User: This target is a bacterial phosphoesterase, paired with a 90-residue minibinder.

Target sequence: MKIGILADTHDHIDNTQYFLEKFYMKDVHLVIFAGDLVSPFAISPFKKVGIPVKGVFGNNEGERELIRHKFKEVGFKIVEPPLNLKIEEEFISIFHRLPHPIPDDIDSNIIIFAHTHRREVKREGGRLLINPGEVCGWFTGEATAVILSIPDGEIEWIFKVT

Starting binder: MSELERFEELAEELKYHFRKNNLEKVKEIARKMDNGRIKEFVLFLLDNFKLFRDYLKEEGYSEEFIEKVRDRVLDYEIRFFLRLLEELSQ

Predicted complex (target, then binder):
């Protein structure tokens, strides 16, 4: 199963559309969104491409209740972090900011986070930790997203130079 | 003067002109800027608020509501960029 992961979109519609279309072309079944979608109009590429979305708010959403409503209208989910999922045999927790330390009640072997805008994949304490980088591209000059294949844990980066 | 300090001074001028729909003034401000992340952010705001308006109009929202949401979104976008500049300066 392929999961598309992106975050820190900051209303960059063209880049968001680009990555979602890449996810569609690569047979991604679920999009995980790790936060920082500022305005309600930023749902438009998610709605257009139509891959199911589960996500968390970050710290920059300007109209949280309208955003939550717009996601719900199309069958998508966005909640306050953490979001804990079981997908096949994998337990996945989604944060925007990675807590330090990770809370004892998080029993996930895959942690998805964002906020720093920097791509990161590491293994720590038997967990796979993934930051997809930034869709917006402002912090690093590179817009990125990632595809995670489960159960094998394979990572595929998608880049868009900005 | 630091990149953060330069943008702090610019931020209120940007908010003023965006809220007045004086996009030609915002474009003029951007043209005079040196290439860099501040200029890229201003150009991004110009492009995005055009898409923002079109999206919400297509969804049937009133002009008054669109302007109200735009002004709030603008505040959040500017605060985000200020925080990014602050973190990069450390």
């Amino acid at each position: 199963m392929k999961i598309g992961i992106l975050a820190d979109t900051h209303d960059h519609i063209d880049n968001t559309q680009y990555f979602l279309e890449k996810f569609y072309m690569k047979d991604v079944h679920l999009v995980i969104f790790a936060g920082d979608l500022v305005s309600p109009f930023a749902i438009s590429p998610f709605k257009k491409v139509g891959i199911p979305v589960k996500g968390v708010f970050g710290n920059n959403e300007g109209e949280r209740e309208l955003i939550r409503h717009k996601f719900k209208e199309v069958g998508f989910k966005i909640v306050e972090p953490p979001l804990n999922l079981k997908i096949e045999e994998e337990f996945i927790s989604i944060f925007h900011r990675l807590p330090h330390p990770i809370p004892d009640d998080i029993d996930s072997n895959i942690i998805i986070f964002a906020h720093t805008h920097r791509r990161e994949v590491k293994r720590e304490g038997g967990r796979l930790l993934i930051n997809p980088g930034e869709v917006c591209g402002w912090f690093t000059g590179e817009a990125t997203a990632v595809i995670l294949s489960i159960p094998d844990g394979e990572i595929e980066w998608i880049f868009k130079v900005t | 003067m630091s990149e953060l300090e330069r943008f702090e001074e610019l931020a209120e001028e940007l908010k003023y002109h965006f809220r007045k729909n004086n996009l030609e003034k915002v474009k003029e401000i951007a043209r005079k800027m040196d290439n860099g992340r501040i200029k890229e952010f201003v150009l991004f705001l110009l492009d995005n608020f055009k898409l923002f308006r079109d999206y919400l109009k297509e969804e049937g929202y009133s002009e008054e509501f669109i302007e109200k949401v735009r002004d709030r979104v603008l505040d959040y976008e500017i605060r985000f960029f200020l925080r990014l500049l602050e973190e990069l300066s450390q």

How does the binder sit?

Advisor: All structures and binding outcomes here come from computation, not measurement. The binder lies against the target with helices 3 and 4. Its F41, F44 and F80 gather around the target's W138, while its L51, F52 and Y55 cover a patch that includes the target's I13 and F41. Binder N48 and E77 sit by target D11. Salt bridges join binder E59 to target K47 and K70, and binder R72 to target E63.

User: What does F41Y+L51M do?

Advisor: Predicted affinity is much higher, and this mutant becomes the working design. Both substitutions are in helix 3. Binder Y41 rests against target W138 as the phenylalanine did, but adds a hydroxyl. The flexible M51 meets the target's F41, whereas leucine met I13. A better fit at either site could be responsible, and this mutant alone cannot separate them.

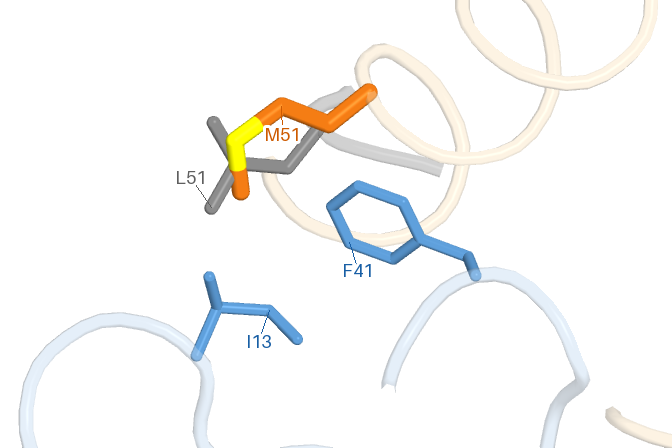
L51M is shown with target I13 and F41, with the old side chain in gray, the new one in orange and target residues in blue. Here and below, any dashes link polar atoms that lie close in one sampled model; the description keeps to bonds found in a majority of the models.

User: What about E77N?

Advisor: It is predicted to be advantageous and joins the working design. In helix 4, E77 lay against target V38 and D11, putting two negative charges close together. The shorter, neutral asparagine only grazes V38, so relief of that repulsion is a likely explanation. Binder R37 also gains hydrogen bonds to the backbone of target W138 and F139.

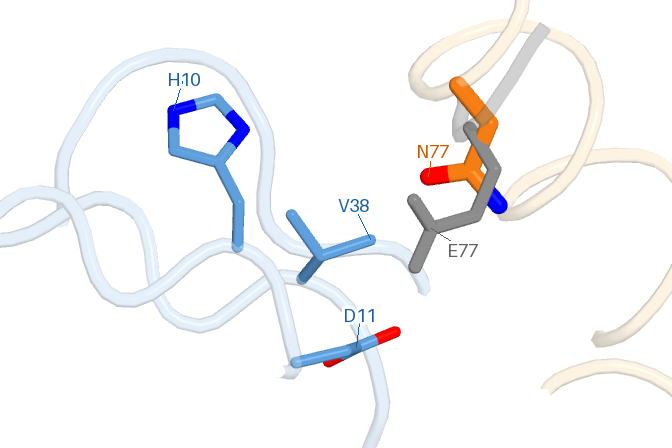
E77N is shown with target H10, D11 and V38.

User: How does D54E fare?

Advisor: Predicted affinity is about the same, so the working design stays. This helix 3 position makes no lasting contact with the target as either acid, and the substitution only lengthens the side chain.

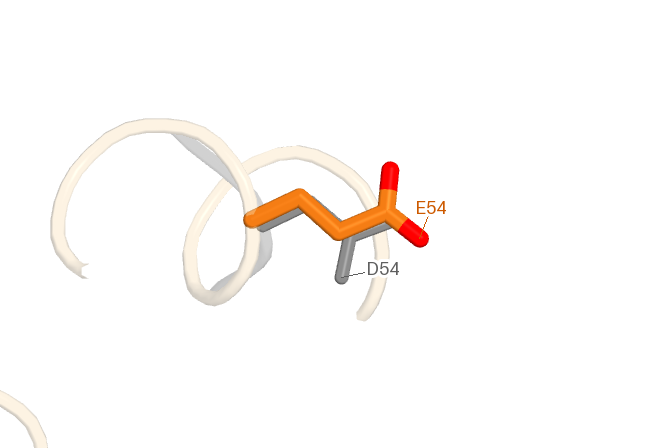
D54E is shown, with no target residue close enough to draw.

User: And F52Y?

Advisor: It is predicted to be tolerated, without a gain, and is not adopted here. Either ring at this helix 3 position lies against the target's F41, and the hydroxyl finds no partner in this mutant.

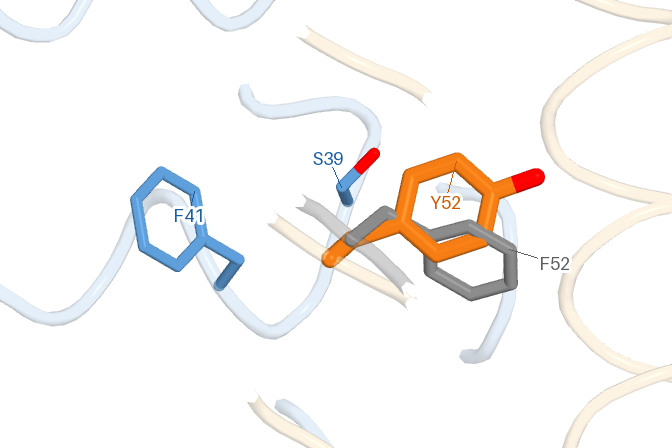
F52Y is shown with target S39 and F41.

User: What happens with Y61M+F80H+E87A?

Advisor: Predicted affinity is far lower, and the mutant is dropped. In the working design, loop residue Y61 brushes target L66 and K70. In helix 4, F80 nestles among target H10, H117, W138 and F139, and E87 forms a salt bridge with target R118. The mutant cannot be placed reliably, so its contacts are unknown. A smaller, more polar ring at 80 may suit that aromatic pocket poorly, but the other substitutions could contribute.

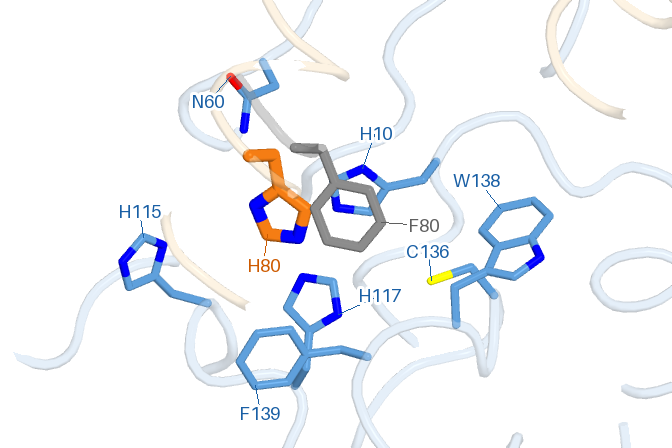
F80H is shown with the mutant laid onto the earlier design's pose, near target H10, H117, W138 and F139.

User: What about F52Y+R83A?

Advisor: Predicted affinity is essentially unchanged, and neither substitution is kept. Binder Y52 again meets the target's F41. In helix 4, R83 hydrogen-bonded to the backbone of target H115 and leaned on F139, while alanine merely skims F139. Those arginine contacts appear dispensable.

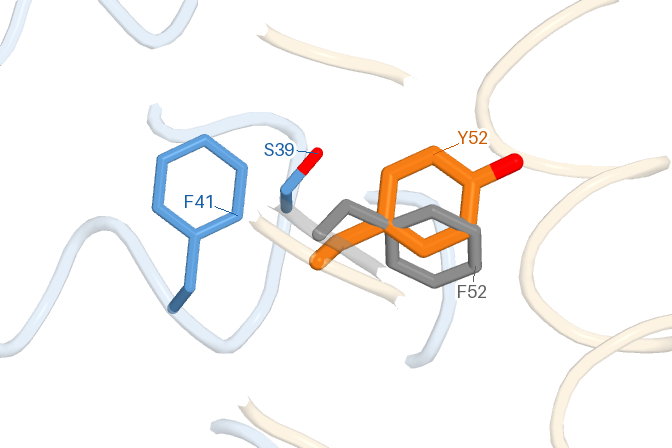
F52Y is shown with target S39 and F41.

User: How does R37Q+F52G compare?

Advisor: The pair is predicted to be tolerated, leaving the working design as it is. In helix 3, Q37 retains the arginine's contact and backbone hydrogen bond with target W138, but loses those with F139 and G141. Glycine at 52 gives up most of the contact with the target's F41. The contacts don't explain why removing a whole ring costs so little.

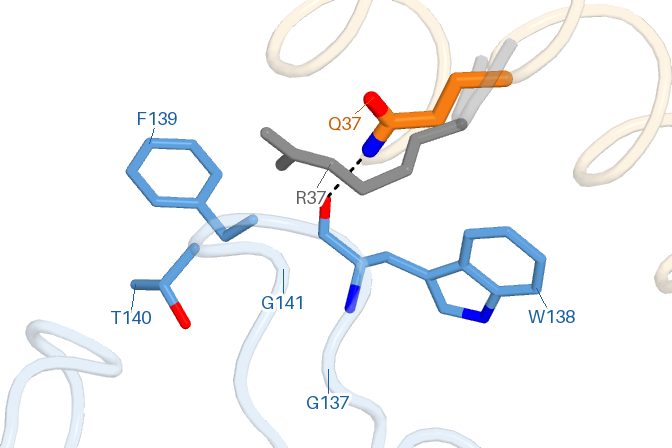
R37Q is shown with target G137, W138, F139, T140 and G141.

User: What does V69H do?

Advisor: Predicted affinity holds about level, so valine stays. In helix 4, V69 touches target P40 and E63, whereas the more polar histidine touches only E63. Binder F52 picks up a contact with P40, which may compensate.

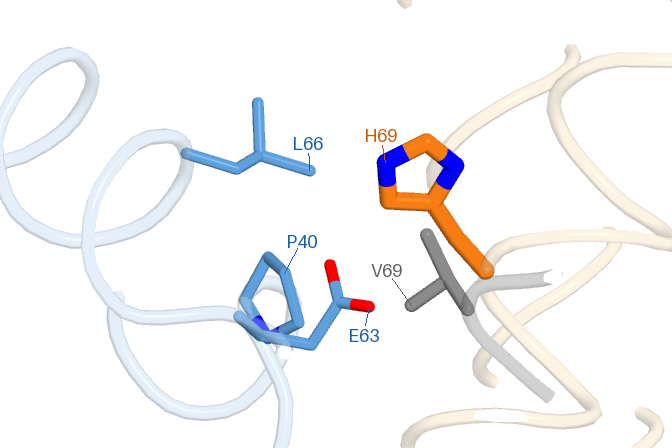
V69H is shown with target P40, E63 and L66.

User: And E59D+R83Q?

Advisor: This mutant is predicted to be tolerated but no better, and is set aside. The shorter acid at 59, in helix 3, still forms a salt bridge with target K70. Q83 loses the arginine's contacts with target H115 and F139, and binder R37 lets go of target W138 and F139. Neither arginine seems essential.

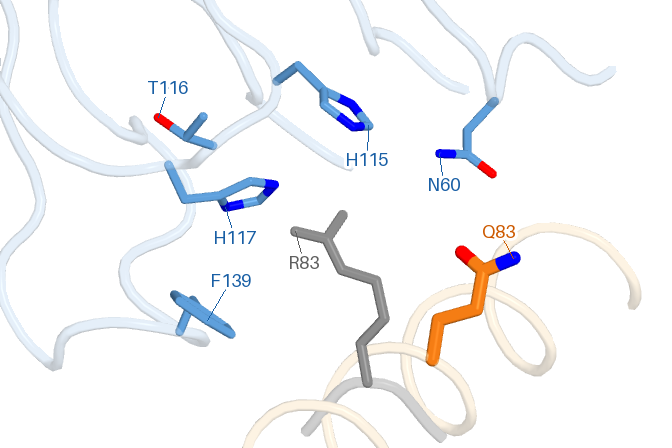
R83Q is shown with target N60, H115, T116, H117 and F139.

User: What is the result of Y41L+F44M?

Advisor: It is predicted to be strongly damaging and is not carried forward. Both helix 3 residues still reach target W138, and binder M44 keeps the contact with target H12 but loses the one with D11. Aliphatic chains probably match the flat tryptophan and histidine less well than rings do, though the loss cannot be assigned to either substitution.

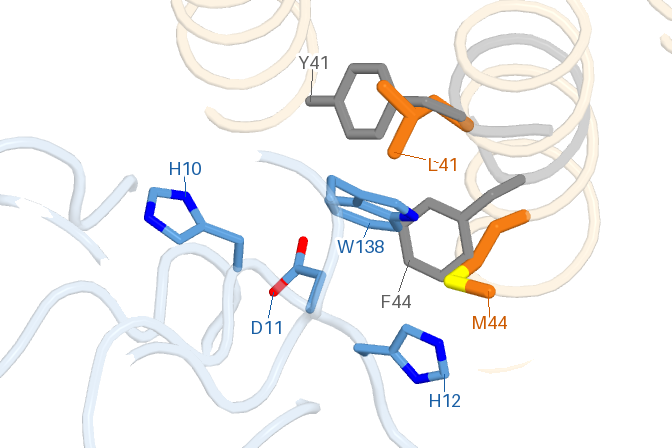
F44M and Y41L are shown with target H10, D11, H12 and W138.

User: What about Y41F alone?

Advisor: Predicted affinity is much lower, so tyrosine stays. Phenylalanine still lies against target W138, and the only chemical difference is the hydroxyl. This suggests that F41Y contributed to the earlier gain, and that losing tyrosine could be enough to account for Y41L+F44M. The contacts leave the reason open, since the hydroxyl has no identified partner on the target. Binder R37 loses its contacts with target W138 and F139, but that also happens in the tolerated E59D+R83Q.

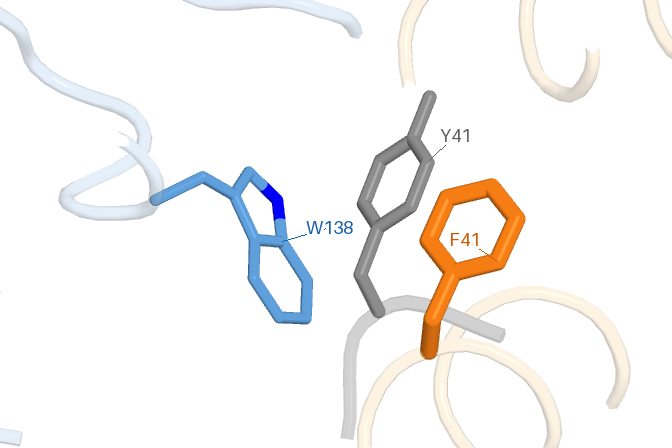
Y41F is shown with target W138.

User: How does Y76Q+F80S+L84Y fare?

Advisor: The combination is predicted to be severely damaging and is discarded. These helix 4 positions form a stripe in the working design: Y76 against target V38 and N60, F80 in its aromatic pocket, and L84 against target W138 and F139. No dependable binding arrangement emerges for the mutant. Serine would leave the pocket largely empty, although losing the ring at 76 or adding bulk at 84 may also matter.

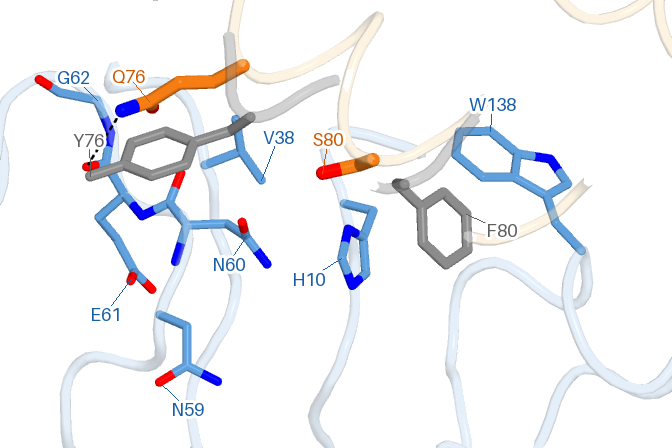
Y76Q and F80S are shown with target H10, V38, N60 and W138.

User: What does K68E do?

Advisor: Predicted affinity barely moves, and lysine is retained. Neither side chain at this helix 4 position engages the target consistently, which probably explains why reversing the charge matters so little.

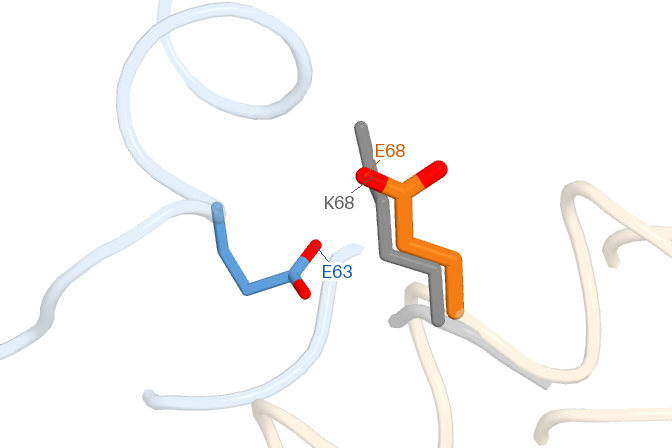
K68E is shown with target E63.

User: And V69I?

Advisor: It is predicted to be tolerated, with no benefit, so the working design stands. Isoleucine meets target P40 and E63 just as valine does. Together with V69H, this suggests a site with room for different side chains.

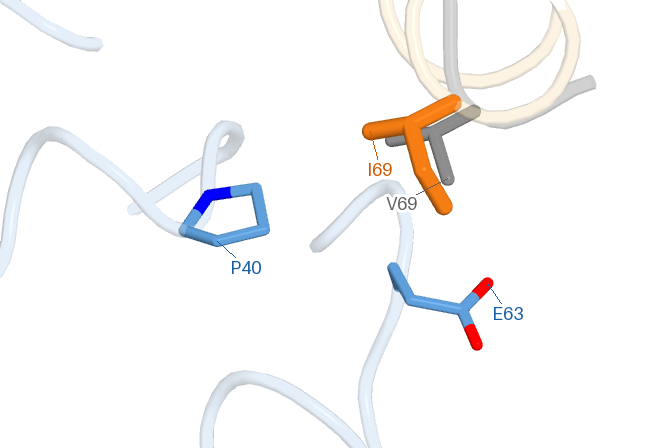
V69I is shown with target P40 and E63.

User: What happens with M51Y+Y76Q+F80N?

Advisor: Predicted affinity is far lower, and none of these is kept. The mutant puts a bulky ring where M51 met the target's F41, and replaces the rings of binder Y76 and F80 with polar amides. Its position on the target is too uncertain to read contacts from. Every mutant that replaces F80 has this problem, which points to that ring, although each also carries other substitutions.

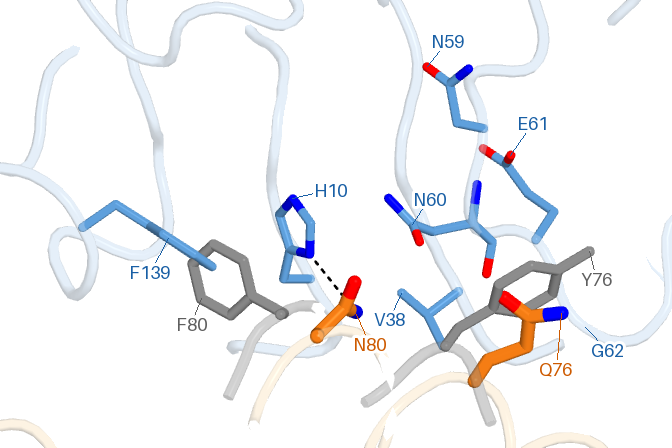
Y76Q and F80N are shown with target H10, V38, N60 and F139.

User: What about F52Y+V73A+E87K?

Advisor: Predicted affinity is higher, and this becomes the working design. Binder Y52 keeps its contact with the target's F41 and now hydrogen-bonds to target D11. In helix 4, V73 pressed against target S39, while the smaller alanine sits lightly by D11, V38 and S39. K87 stays against target F139 but gives up the glutamate's salt bridge with R118. Elsewhere, binder E59 gains a salt bridge with target K47.

F52Y alone made no predicted difference, so the gain seems to need at least one of its companions. Alanine may make room for the tyrosine to reach D11, but no mutant isolates that effect.

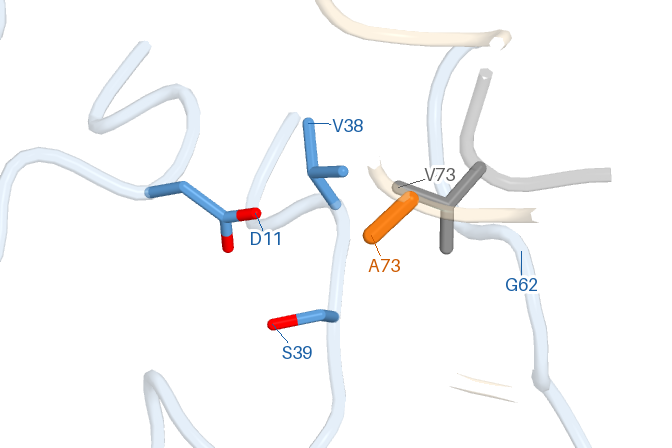
V73A is shown with target D11, V38, S39 and G62.

User: How does E8R+N22D compare?

Advisor: Predicted affinity is about equal to that of the new working design, which stays. Binder position 8 is in helix 1 and position 22 is in a loop. Both change charge, but neither has a persistent target contact before or after.

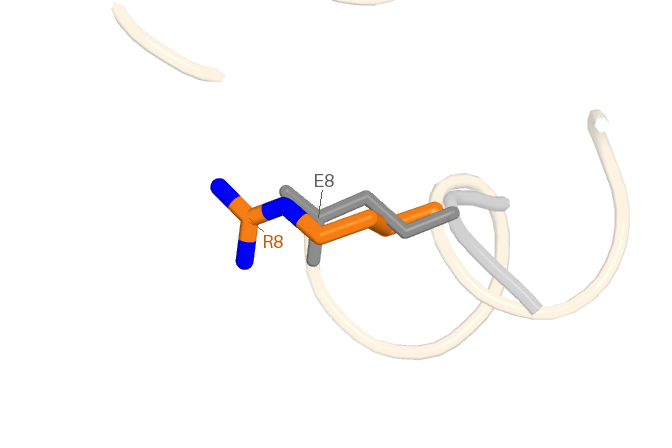
E8R is shown, with no target residue near enough to draw.

User: And M1S+E8R+R83A?

Advisor: These are predicted to be tolerated, with no improvement, and are left out. The binder's first residue and position 8 remain off the interface. In this working design R83 already lacks a stable target contact, so trimming it to alanine appears to remove little.

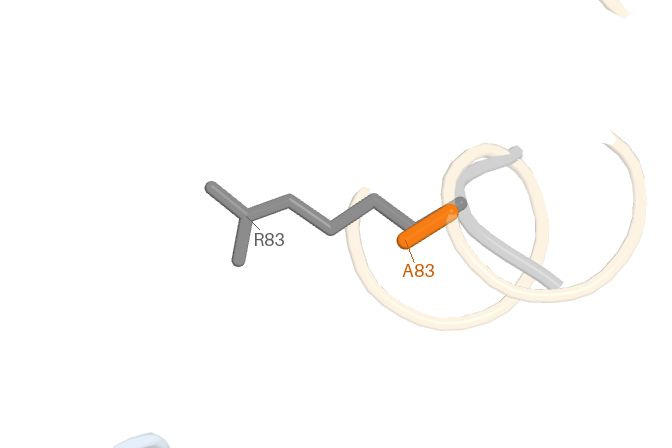
R83A is shown, with no target residue within drawing range.

User: Which design is best overall?

Advisor: It is the one carrying F41Y+L51M+F52Y+V73A+E77N+E87K. Its predicted affinity is much higher than the starting binder's, and its interface is modelled with confidence.

Final binder: MSELERFEELAEELKYHFRKNNLEKVKEIARKMDNGRIKEYVLFLLDNFKMYRDYLKEEGYSEEFIEKVRDRALDYNIRFFLRLLEKLSQ

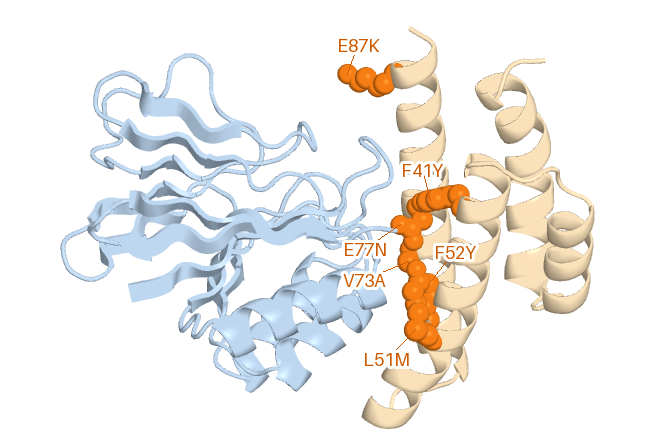
The whole final complex is shown with the target in pale blue, the binder in pale orange and the side chains that differ from the start as orange spheres.

User: What does this target want from a binder?

Advisor: The predictions favor aromatic side chains around target W138. Tyrosine at binder position 41 has the most direct support, since even phenylalanine is much worse there. Binder F44 and F80 also meet W138 and reach the target's nearby histidines, with Y76 and L84 flanking F80. The evidence for keeping these comes only from combined substitutions.

Near target D11, the predictions favor neutral hydrogen-bonding groups. Binder Y52 and N77 bond to D11 in the final design, N48 bonds to its backbone, and a small alanine sits at 73. Binder M51 and Y55 cover the target's F41, while binder E59 and R72 supply opposite charges for the target's K47, K70 and E63.

Binder positions 37, 69 and 83 accept the alternatives tried, as do those without target contacts, but offer no predicted gain. The changes to avoid are an acid at 77 beside target D11, loss of the tyrosine at 41, and combinations that put small or polar residues in place of the rings at 76 and 80.